The target is a DUF4145 domain-containing protein from Berkelbacteria bacterium.

Target sequence: MMKFLLGLLGFKSRSNFKKVDWLAVDVKLRQFNQMSLSADQATKKQLLIQADNLVDQILKQSSTRGQTMGERLKALRSILPSKLYSRLWQAHIKRNELVHESDSFVADWEIQKHLQSFKEAIEYLRGR

Starting nanobody, numbered sequentially along the chain: EVQLAESGGGLVEPGGSLRLSCAASGRISSIDSMGWGRQAPGKQRELVATINSKGKTGYVDSVKGRFTISRDNAKNTVYLQMNSLKPEDTAVYYCNAREYVSDTSYRLSWGQGTQVTVSS

Modelled complex:
């Protein structure tokens, strides 16, 4: 009975990160490392935009619930540690600024902070 | 909330220097980063420089090597040292602060601005 009840609760979670094409994810992560060496603002902006998109591709491939990326990110609240969840959202908010504001700017410390947040979230989901 | 007060603007000749100050008060423990933006007449506001709580800095290319952002934690004040000023640096300069308000949101606060005019 206890195993059956826990199985029902786990079923409500419904994400399966083993479905994700982790080889393709690794190719993208290597690309991000190369992009992070650039001094060019356009490359820095694209790095954060592409890292954010990679997280959402992982969530879609895992069948994480949600009709929008924001909803899928909210579904990670019950999966990620609280501090990592907040850091992932901070990275996503920065990506939104870069997409919606024509005079946006990305400092090197922002690249380091947010790329690390994306990478840590991705690696956490990999080990699920 | 965070309150920001800028000072140090003025009129200066090309090649000259100015130092802007921004004093932060109120709930300052939640500040993730501070910075400076500027708005020239007829243009959109642009970010110029940032500094985070660990003292790491960042600059737009047009000011690298000429402008330096720094902080004095004892005074809760951020400075912008502007050297080798050019007429295209003429703008209203605004201090900003980015702070956590929840797991999923930031607040971006701006000061009232200080005028910098570079003219012969």
């Amino acid at each position: 009975m206890m195993k059956f009840l826990l199985g029902l609760l786990g079923f409500k979670s419904r994400s399966n990160f083993k479905k994700v094409d982790w080889l393709a994810v690794d190719v993208k992560l290597r690309q991000f490392n190369q992009m992070s060496l650039s001094a060019d603002q356009a490359t820095k902006k694209q790095l954060l935009i592409q890292a954010d998109n990679l997280v959402d591709q992982i969530l879609k491939q895992s069948s994480t619930r949600g009709q929008t990326m924001g909803e899928r990110l909210k579904a990670l609240r019950s999966i990620l540690p609280s501090k990592l969840y907040s850091r992932l959202w901070q990275a996503h908010i920065k990506r939104n600024e870069l997409v919606h504001e024509s005079d946006s700017f990305v400092a090197d410390w922002e690249i380091q902070k947010h790329l690390q947040s994306f990478k840590e979230a991705i690696e956490y989901l990999r080990g699920r | 909330e965070v309150q920001l007060a800028e000072s140090g603007g003025g009129l200066v000749e090309p090649g000259g220097s100015l130092r802007l100050s921004c004093a932060a008060s109120g709930r300052i423990s939640s500040i993730d980063s501070m910075g400076w933006g500027r708005q020239a007449p007829g243009k959109q506001r642009e970010l110029v420089a940032t500094i985070n709580s660990k003292g790491k800095t960042g600059y737009v290319d047009s000011v690298k090597g000429r402008f330096t952002i720094s902080r004095d934690n004892a005074k809760n004040t951020v400075y912008l040292q502007m050297n080798s000023l050019k007429p295209e640096d003429t703008a209203v300069y605004y201090c900003n602060a980015r702070e956590y308000v929840s797991d999923t949101s930031y607040r971006l606060s701006w000061g009232q601005g200080t005028q910098v005019t570079v003219s012969s």

All structures and binding changes here are computed predictions, not measurements.

## T50H and N52L

Binder residues T50 and N52, both in CDR2, rest against target W109. With T50H and N52L, the mutant is predicted to bind far more loosely than the starting design, which remains the incumbent. It has no reliable bound arrangement. A histidine ring may crowd W109, but the effects of the two substitutions cannot be separated.

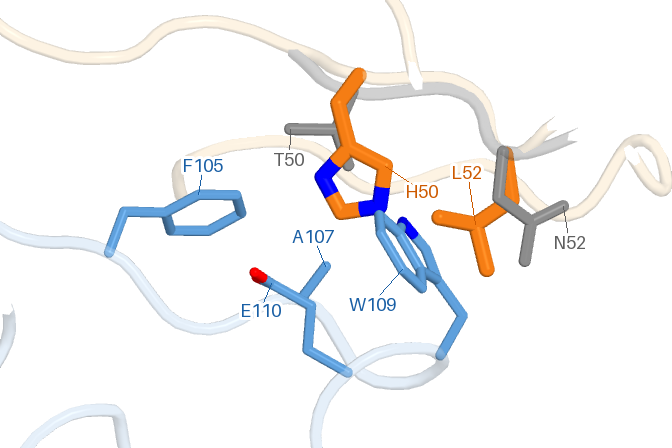
T50H and N52L overlaid on the incumbent's pose near target F105, A107, W109 and E110, with old side chains gray, new ones orange and target residues blue. Throughout, dashed lines are the polar contacts of just the one model drawn; a bond that most other predictions lack is treated as absent in the text.

## R98K and Y100G

In the binder's CDR3, R98 forms a salt bridge with target E97 close to the like-charged target K94, while Y100 lies against target Q90. Together, R98K and Y100G badly hurt predicted binding. The mutant's placement is uncertain. Lysine keeps the charge but may miss arginine's geometry, and glycine removes a ring and may loosen the loop.

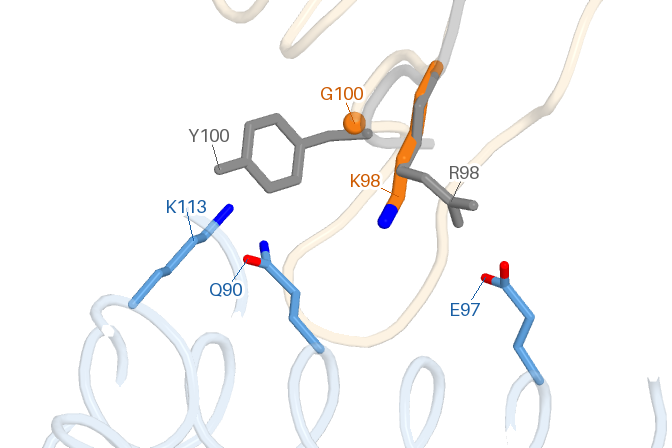
R98K and Y100G with target Q90, E97 and K113.

## S29F and N52G

Binder S29, in CDR1, has no consistent partner, whereas N52 meets target W109. Introducing S29F and N52G roughly conserves predicted affinity, and the incumbent stays. F29 finds no lasting contact either, and G52 only grazes W109. Binder Y106 trades its contacts with target Q90 for a hydrogen bond to target E97. The N52 side chain seems dispensable, at least in this pairing.

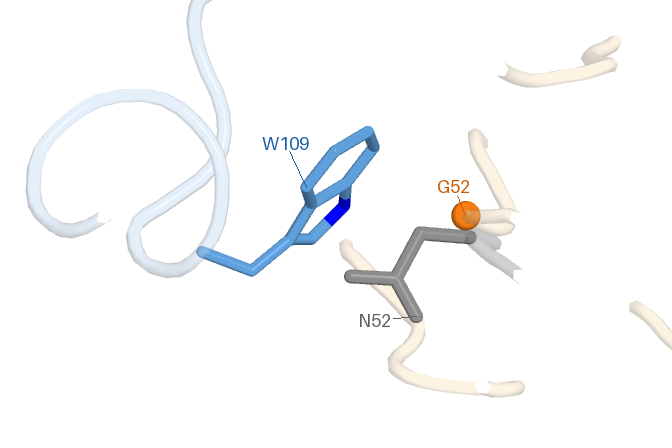
N52G beside target W109.

## S33Q and Y100W

Binder S33, in CDR1, sits against target W109, and binder Y100 against target Q90. When S33Q and Y100W are introduced, the modelled complex is far weaker. No dependable pose emerges. Both side chains grow, so crowding is plausible at either site.

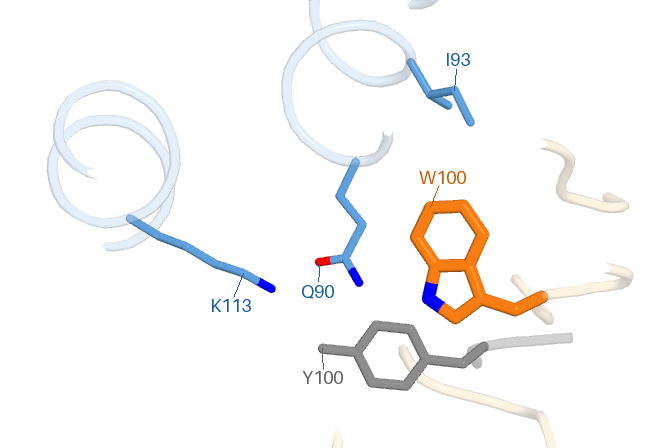
Y100W with target Q90, I93 and K113.

## R98P

R98P replaces only the binder arginine that pairs with target E97. Predicted affinity falls sharply relative to the incumbent. The new contacts are unresolved, but proline cannot form the salt bridge and may also distort the base of CDR3.

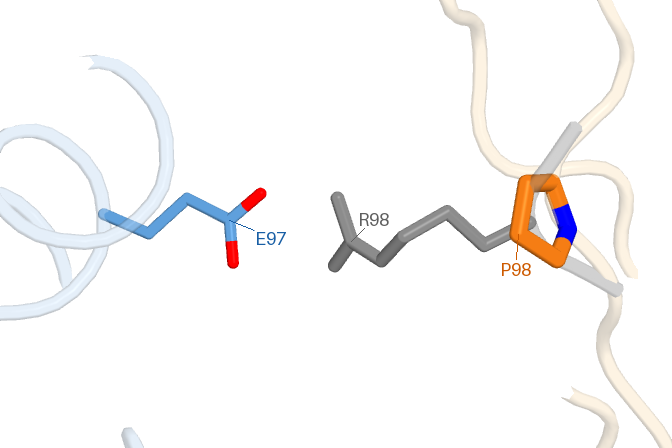
R98P overlaid on the incumbent's pose near target E97.

## N52E and K56I

N52E and K56I alter two CDR2 residues that touch target W109. Computed binding is diminished. Both new side chains still reach W109, but binder T104 loses target Y85, and binder Y106 loses its packing and hydrogen bond with target Q90. Adding a negative charge while removing a positive one may shift the binder, though neither substitution can be singled out.

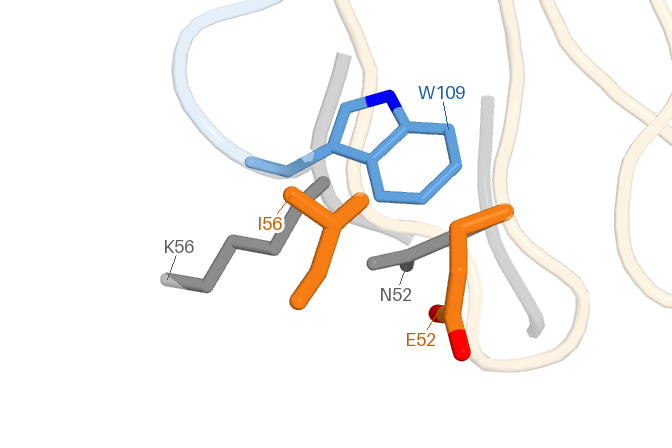
N52E and K56I around target W109.

## G58M

Binder G58, in CDR2, lightly brushes target F105, A107 and W109. The G58M mutant is expected to bind much more loosely than the incumbent. It cannot be placed with confidence. Glycine probably lets this stretch of the target approach too closely for a long side chain to fit.

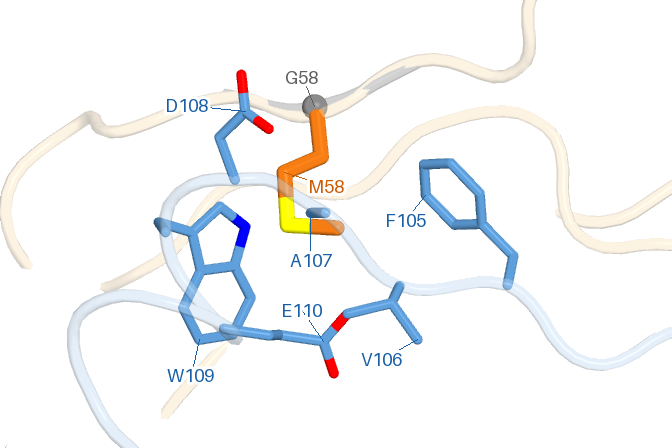
G58M overlaid on the incumbent's pose along target F105 through E110.

## T50S and G58Y

T50S trims a binder side chain that meets target W109, and G58Y adds a ring where glycine skims target F105, A107 and W109. The pair severely hurts predicted binding. No clear binding mode remains. Tyrosine may obstruct the close approach, although the methyl group lost from T50 could also matter.

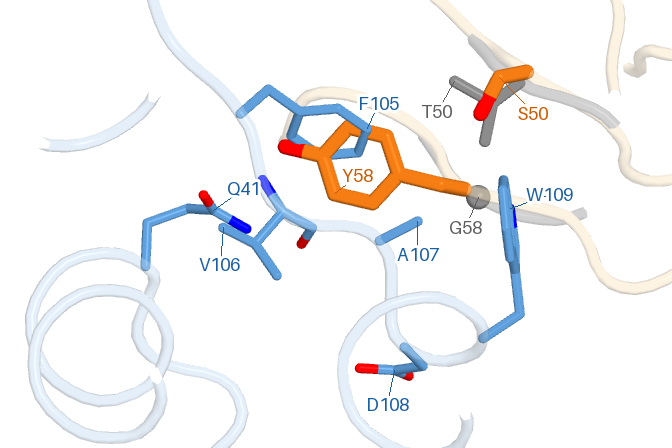
T50S and G58Y overlaid on the incumbent's pose near target Q41 and F105 through W109.

## T104L

Binder T104, in CDR3, nestles against target Y85 and W89. T104L gives a heavily compromised predicted affinity. The bound geometry becomes uncertain. Aromatic neighbors often suit leucine, so the likely problem is shape: this spot on the helix may fit only a compact side chain.

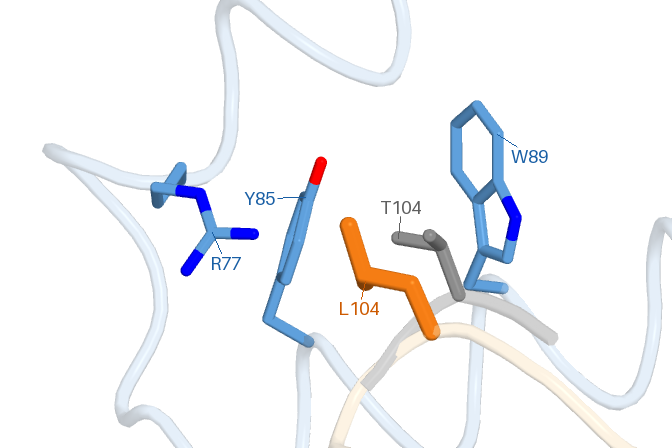
T104L with target R77, Y85 and W89.

## G58L and Y106H

Binder G58 lies just within reach of target F105, A107 and W109. Binder Y106, in CDR3, touches target Q90 and I93 and hydrogen-bonds to Q90. With G58L and Y106H, the computed complex is much weaker. Its contacts cannot be assigned. Given G58M, bulk at position 58 could suffice to explain this, leaving the effect of histidine unknown.

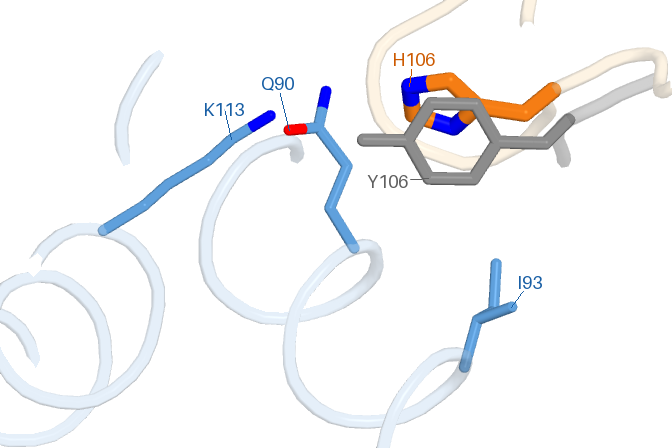
Y106H overlaid on the incumbent's pose near target Q90, I93 and K113.

## R98N

R98N puts a short, neutral amide in place of the binder's salt-bridge partner for target E97. Expected affinity drops steeply. No convincing complex forms in the prediction. Asparagine lacks proline's backbone restriction, which suggests that arginine's charge and reach themselves matter.

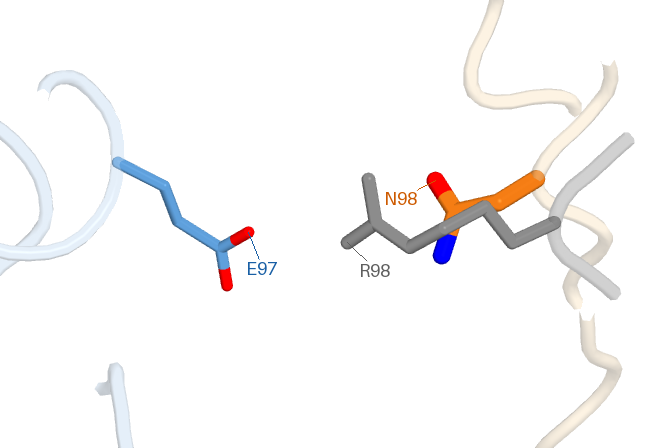
R98N beside target E97.

## N52H and G58S

N52H changes a binder contact with target W109, and G58S adds a small side chain beside target F105, A107 and W109. Modelled binding is greatly diminished. The pose is again unreliable. Even serine may be too large at position 58, though histidine could share the responsibility.

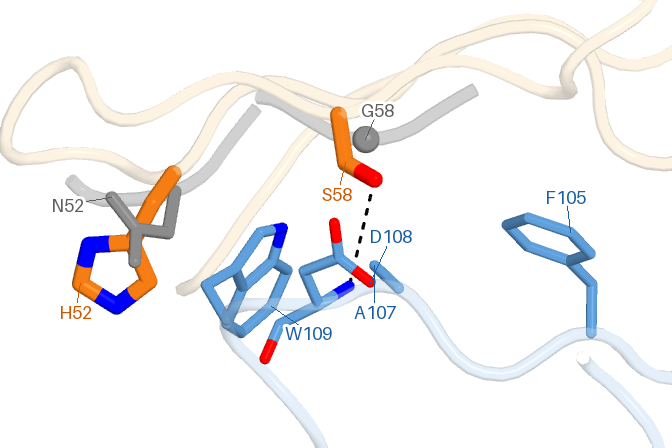
N52H and G58S with target F105, A107, D108 and W109.

## T50Q

T50Q lengthens a binder side chain that rests on target W109. The mutant is predicted to bind more loosely than the incumbent, still the starting design. Q50 contacts target F105 instead, while binder T104 loses target Y85 and binder Y106 loses target Q90. The longer side chain may nudge the whole binder, disturbing CDR3 from a distance.

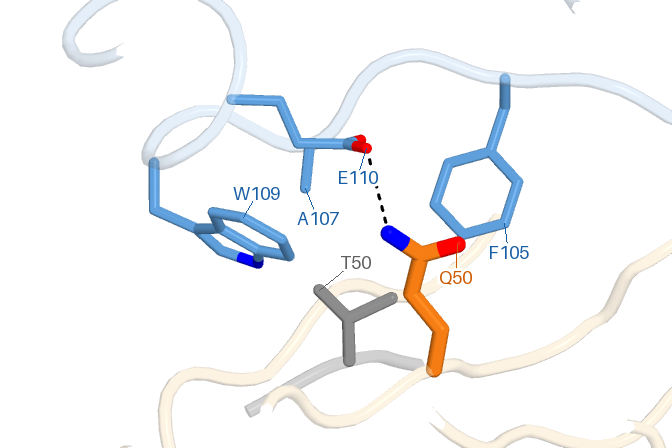
T50Q with target F105, A107, W109 and E110.

## K56M and Y59I

In the binder's CDR2, K56 lies against target W109 and Y59 makes glancing contact with target F105. K56M with Y59I helps predicted binding, and this mutant becomes the incumbent. M56 and I59 keep the same partners, so the contacts alone do not explain the gain. Methionine may suit the tryptophan ring by offering a flexible chain without a charge, but Y59I could contribute too.

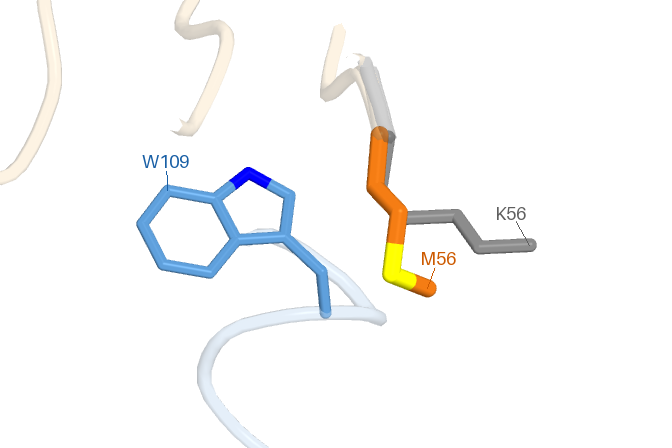
K56M beside target W109.

## S33M

On the new incumbent, S33M enlarges a CDR1 residue touching target W109. Predicted affinity is about conserved, and the substitution is not kept. M33 still meets W109, binder T50 loses it, and binder R98 gains a salt bridge with target E110. These changes may offset each other, and size alone seems no obstacle at position 33.

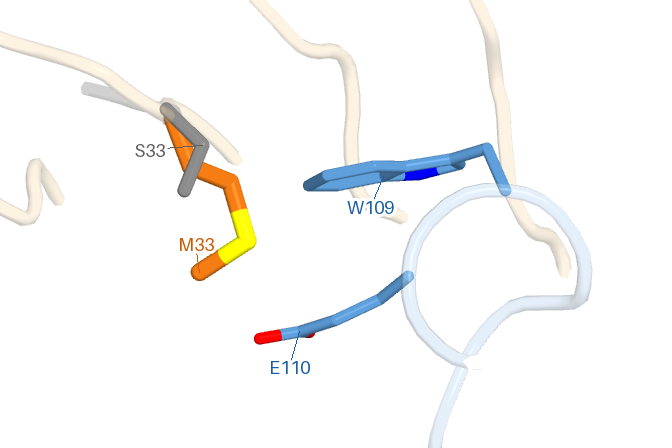
S33M with target W109 and E110.

## Y106L

In the current incumbent, binder Y106 leans on target I93. With Y106L, the modelled complex is tighter, and this mutant takes over as the incumbent. L106 retains the I93 contact. No new partner accounts for the improvement, but a smaller aliphatic side chain may fit the isoleucine more snugly.

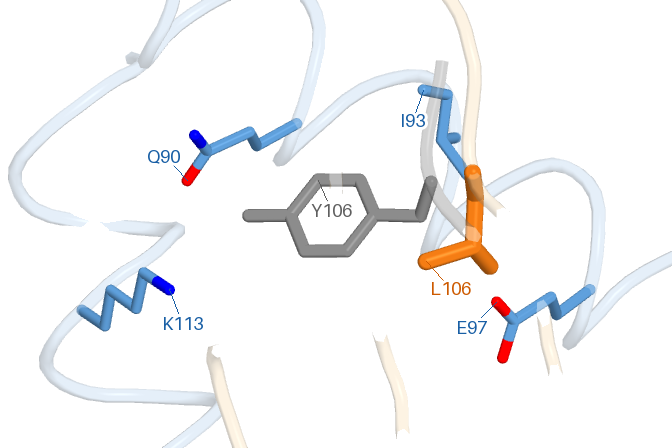
Y106L with target Q90, I93, E97 and K113.

## M56L

M56L swaps the binder methionine lying on target W109 for a branched side chain. Computed affinity is roughly maintained, and the incumbent keeps M56. Leucine also contacts W109, suggesting that either nonpolar residue serves here.

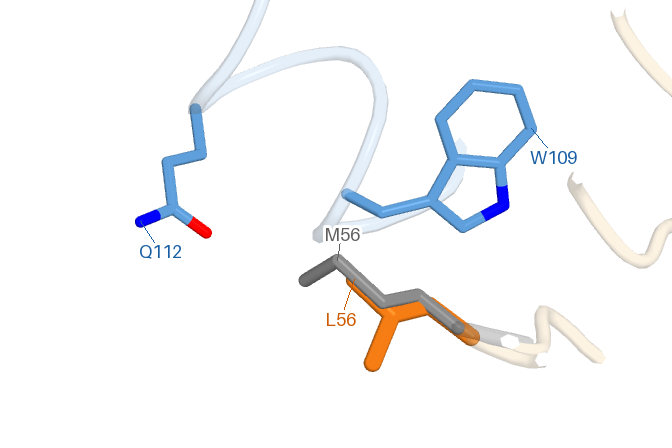
M56L with target W109 and Q112.

## D103I

In the incumbent's CDR3, D103 forms a salt bridge with target R77, touches target Y85 and hydrogen-bonds to target S86. Predicted binding is essentially unaffected by D103I, which is not adopted. I103 gives up the polar interactions and settles against target Y85, S86 and W89. Nonpolar packing probably compensates for their loss.

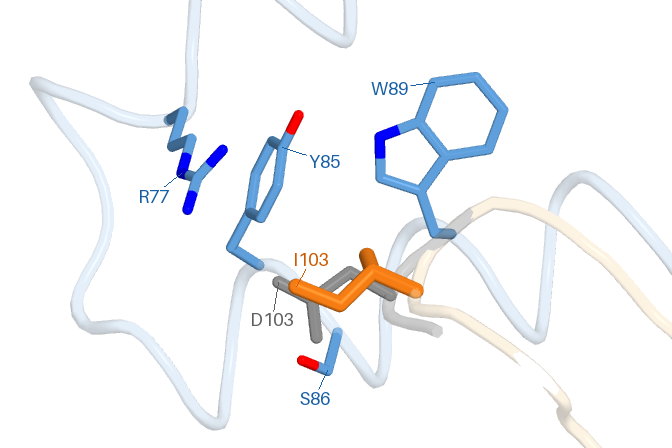
D103I with target R77, Y85, S86 and W89.

## The resulting design

The best design carries K56M, Y59I and Y106L. It is predicted to bind far better than the starting nanobody, with a confidently modelled interface.

Final sequence: EVQLAESGGGLVEPGGSLRLSCAASGRISSIDSMGWGRQAPGKQRELVATINSKGMTGIVDSVKGRFTISRDNAKNTVYLQMNSLKPEDTAVYYCNAREYVSDTSLRLSWGQGTQVTVSS

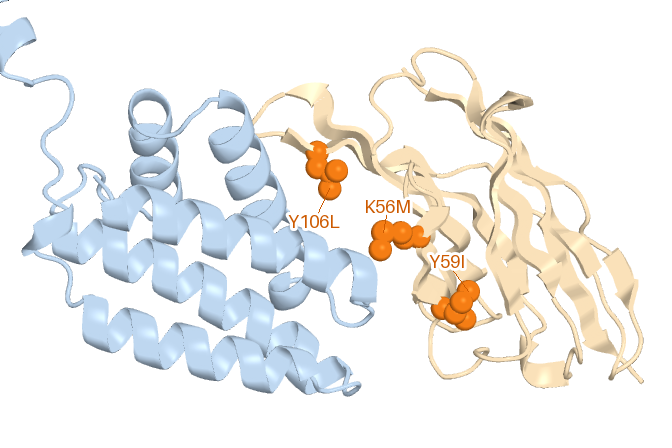
The final complex, with the target pale blue, the binder pale orange and side chains that differ from the start as orange spheres.

## What the predictions favor

Target W109 gathers binder S33, T50, N52 and M56 around it, while target F105 meets framework residues L47 and V60. Here the predictions favor threonine at binder position 50, glycine at 58, and methionine or leucine at 56, both seen only alongside I59. Position 33 accepts serine or methionine.

Along the target's helical surface, they favor a compact T104 in the binder against target W89, and leucine over tyrosine at binder position 106 against target I93. Binder position 103 can use either aspartate's polar contacts or isoleucine's packing. Binder Y100 covers target Q90 and I93 and seems worth keeping, although it is never changed alone.

Among polar contacts, the predictions favor arginine at binder position 98, paired with target E97. Binder D32 also pairs with target K113, and binder Q44 hydrogen-bonds to target S102, but neither is tested. The binder changes to avoid are replacing R98, adding a side chain at G58, and enlarging T50 or T104.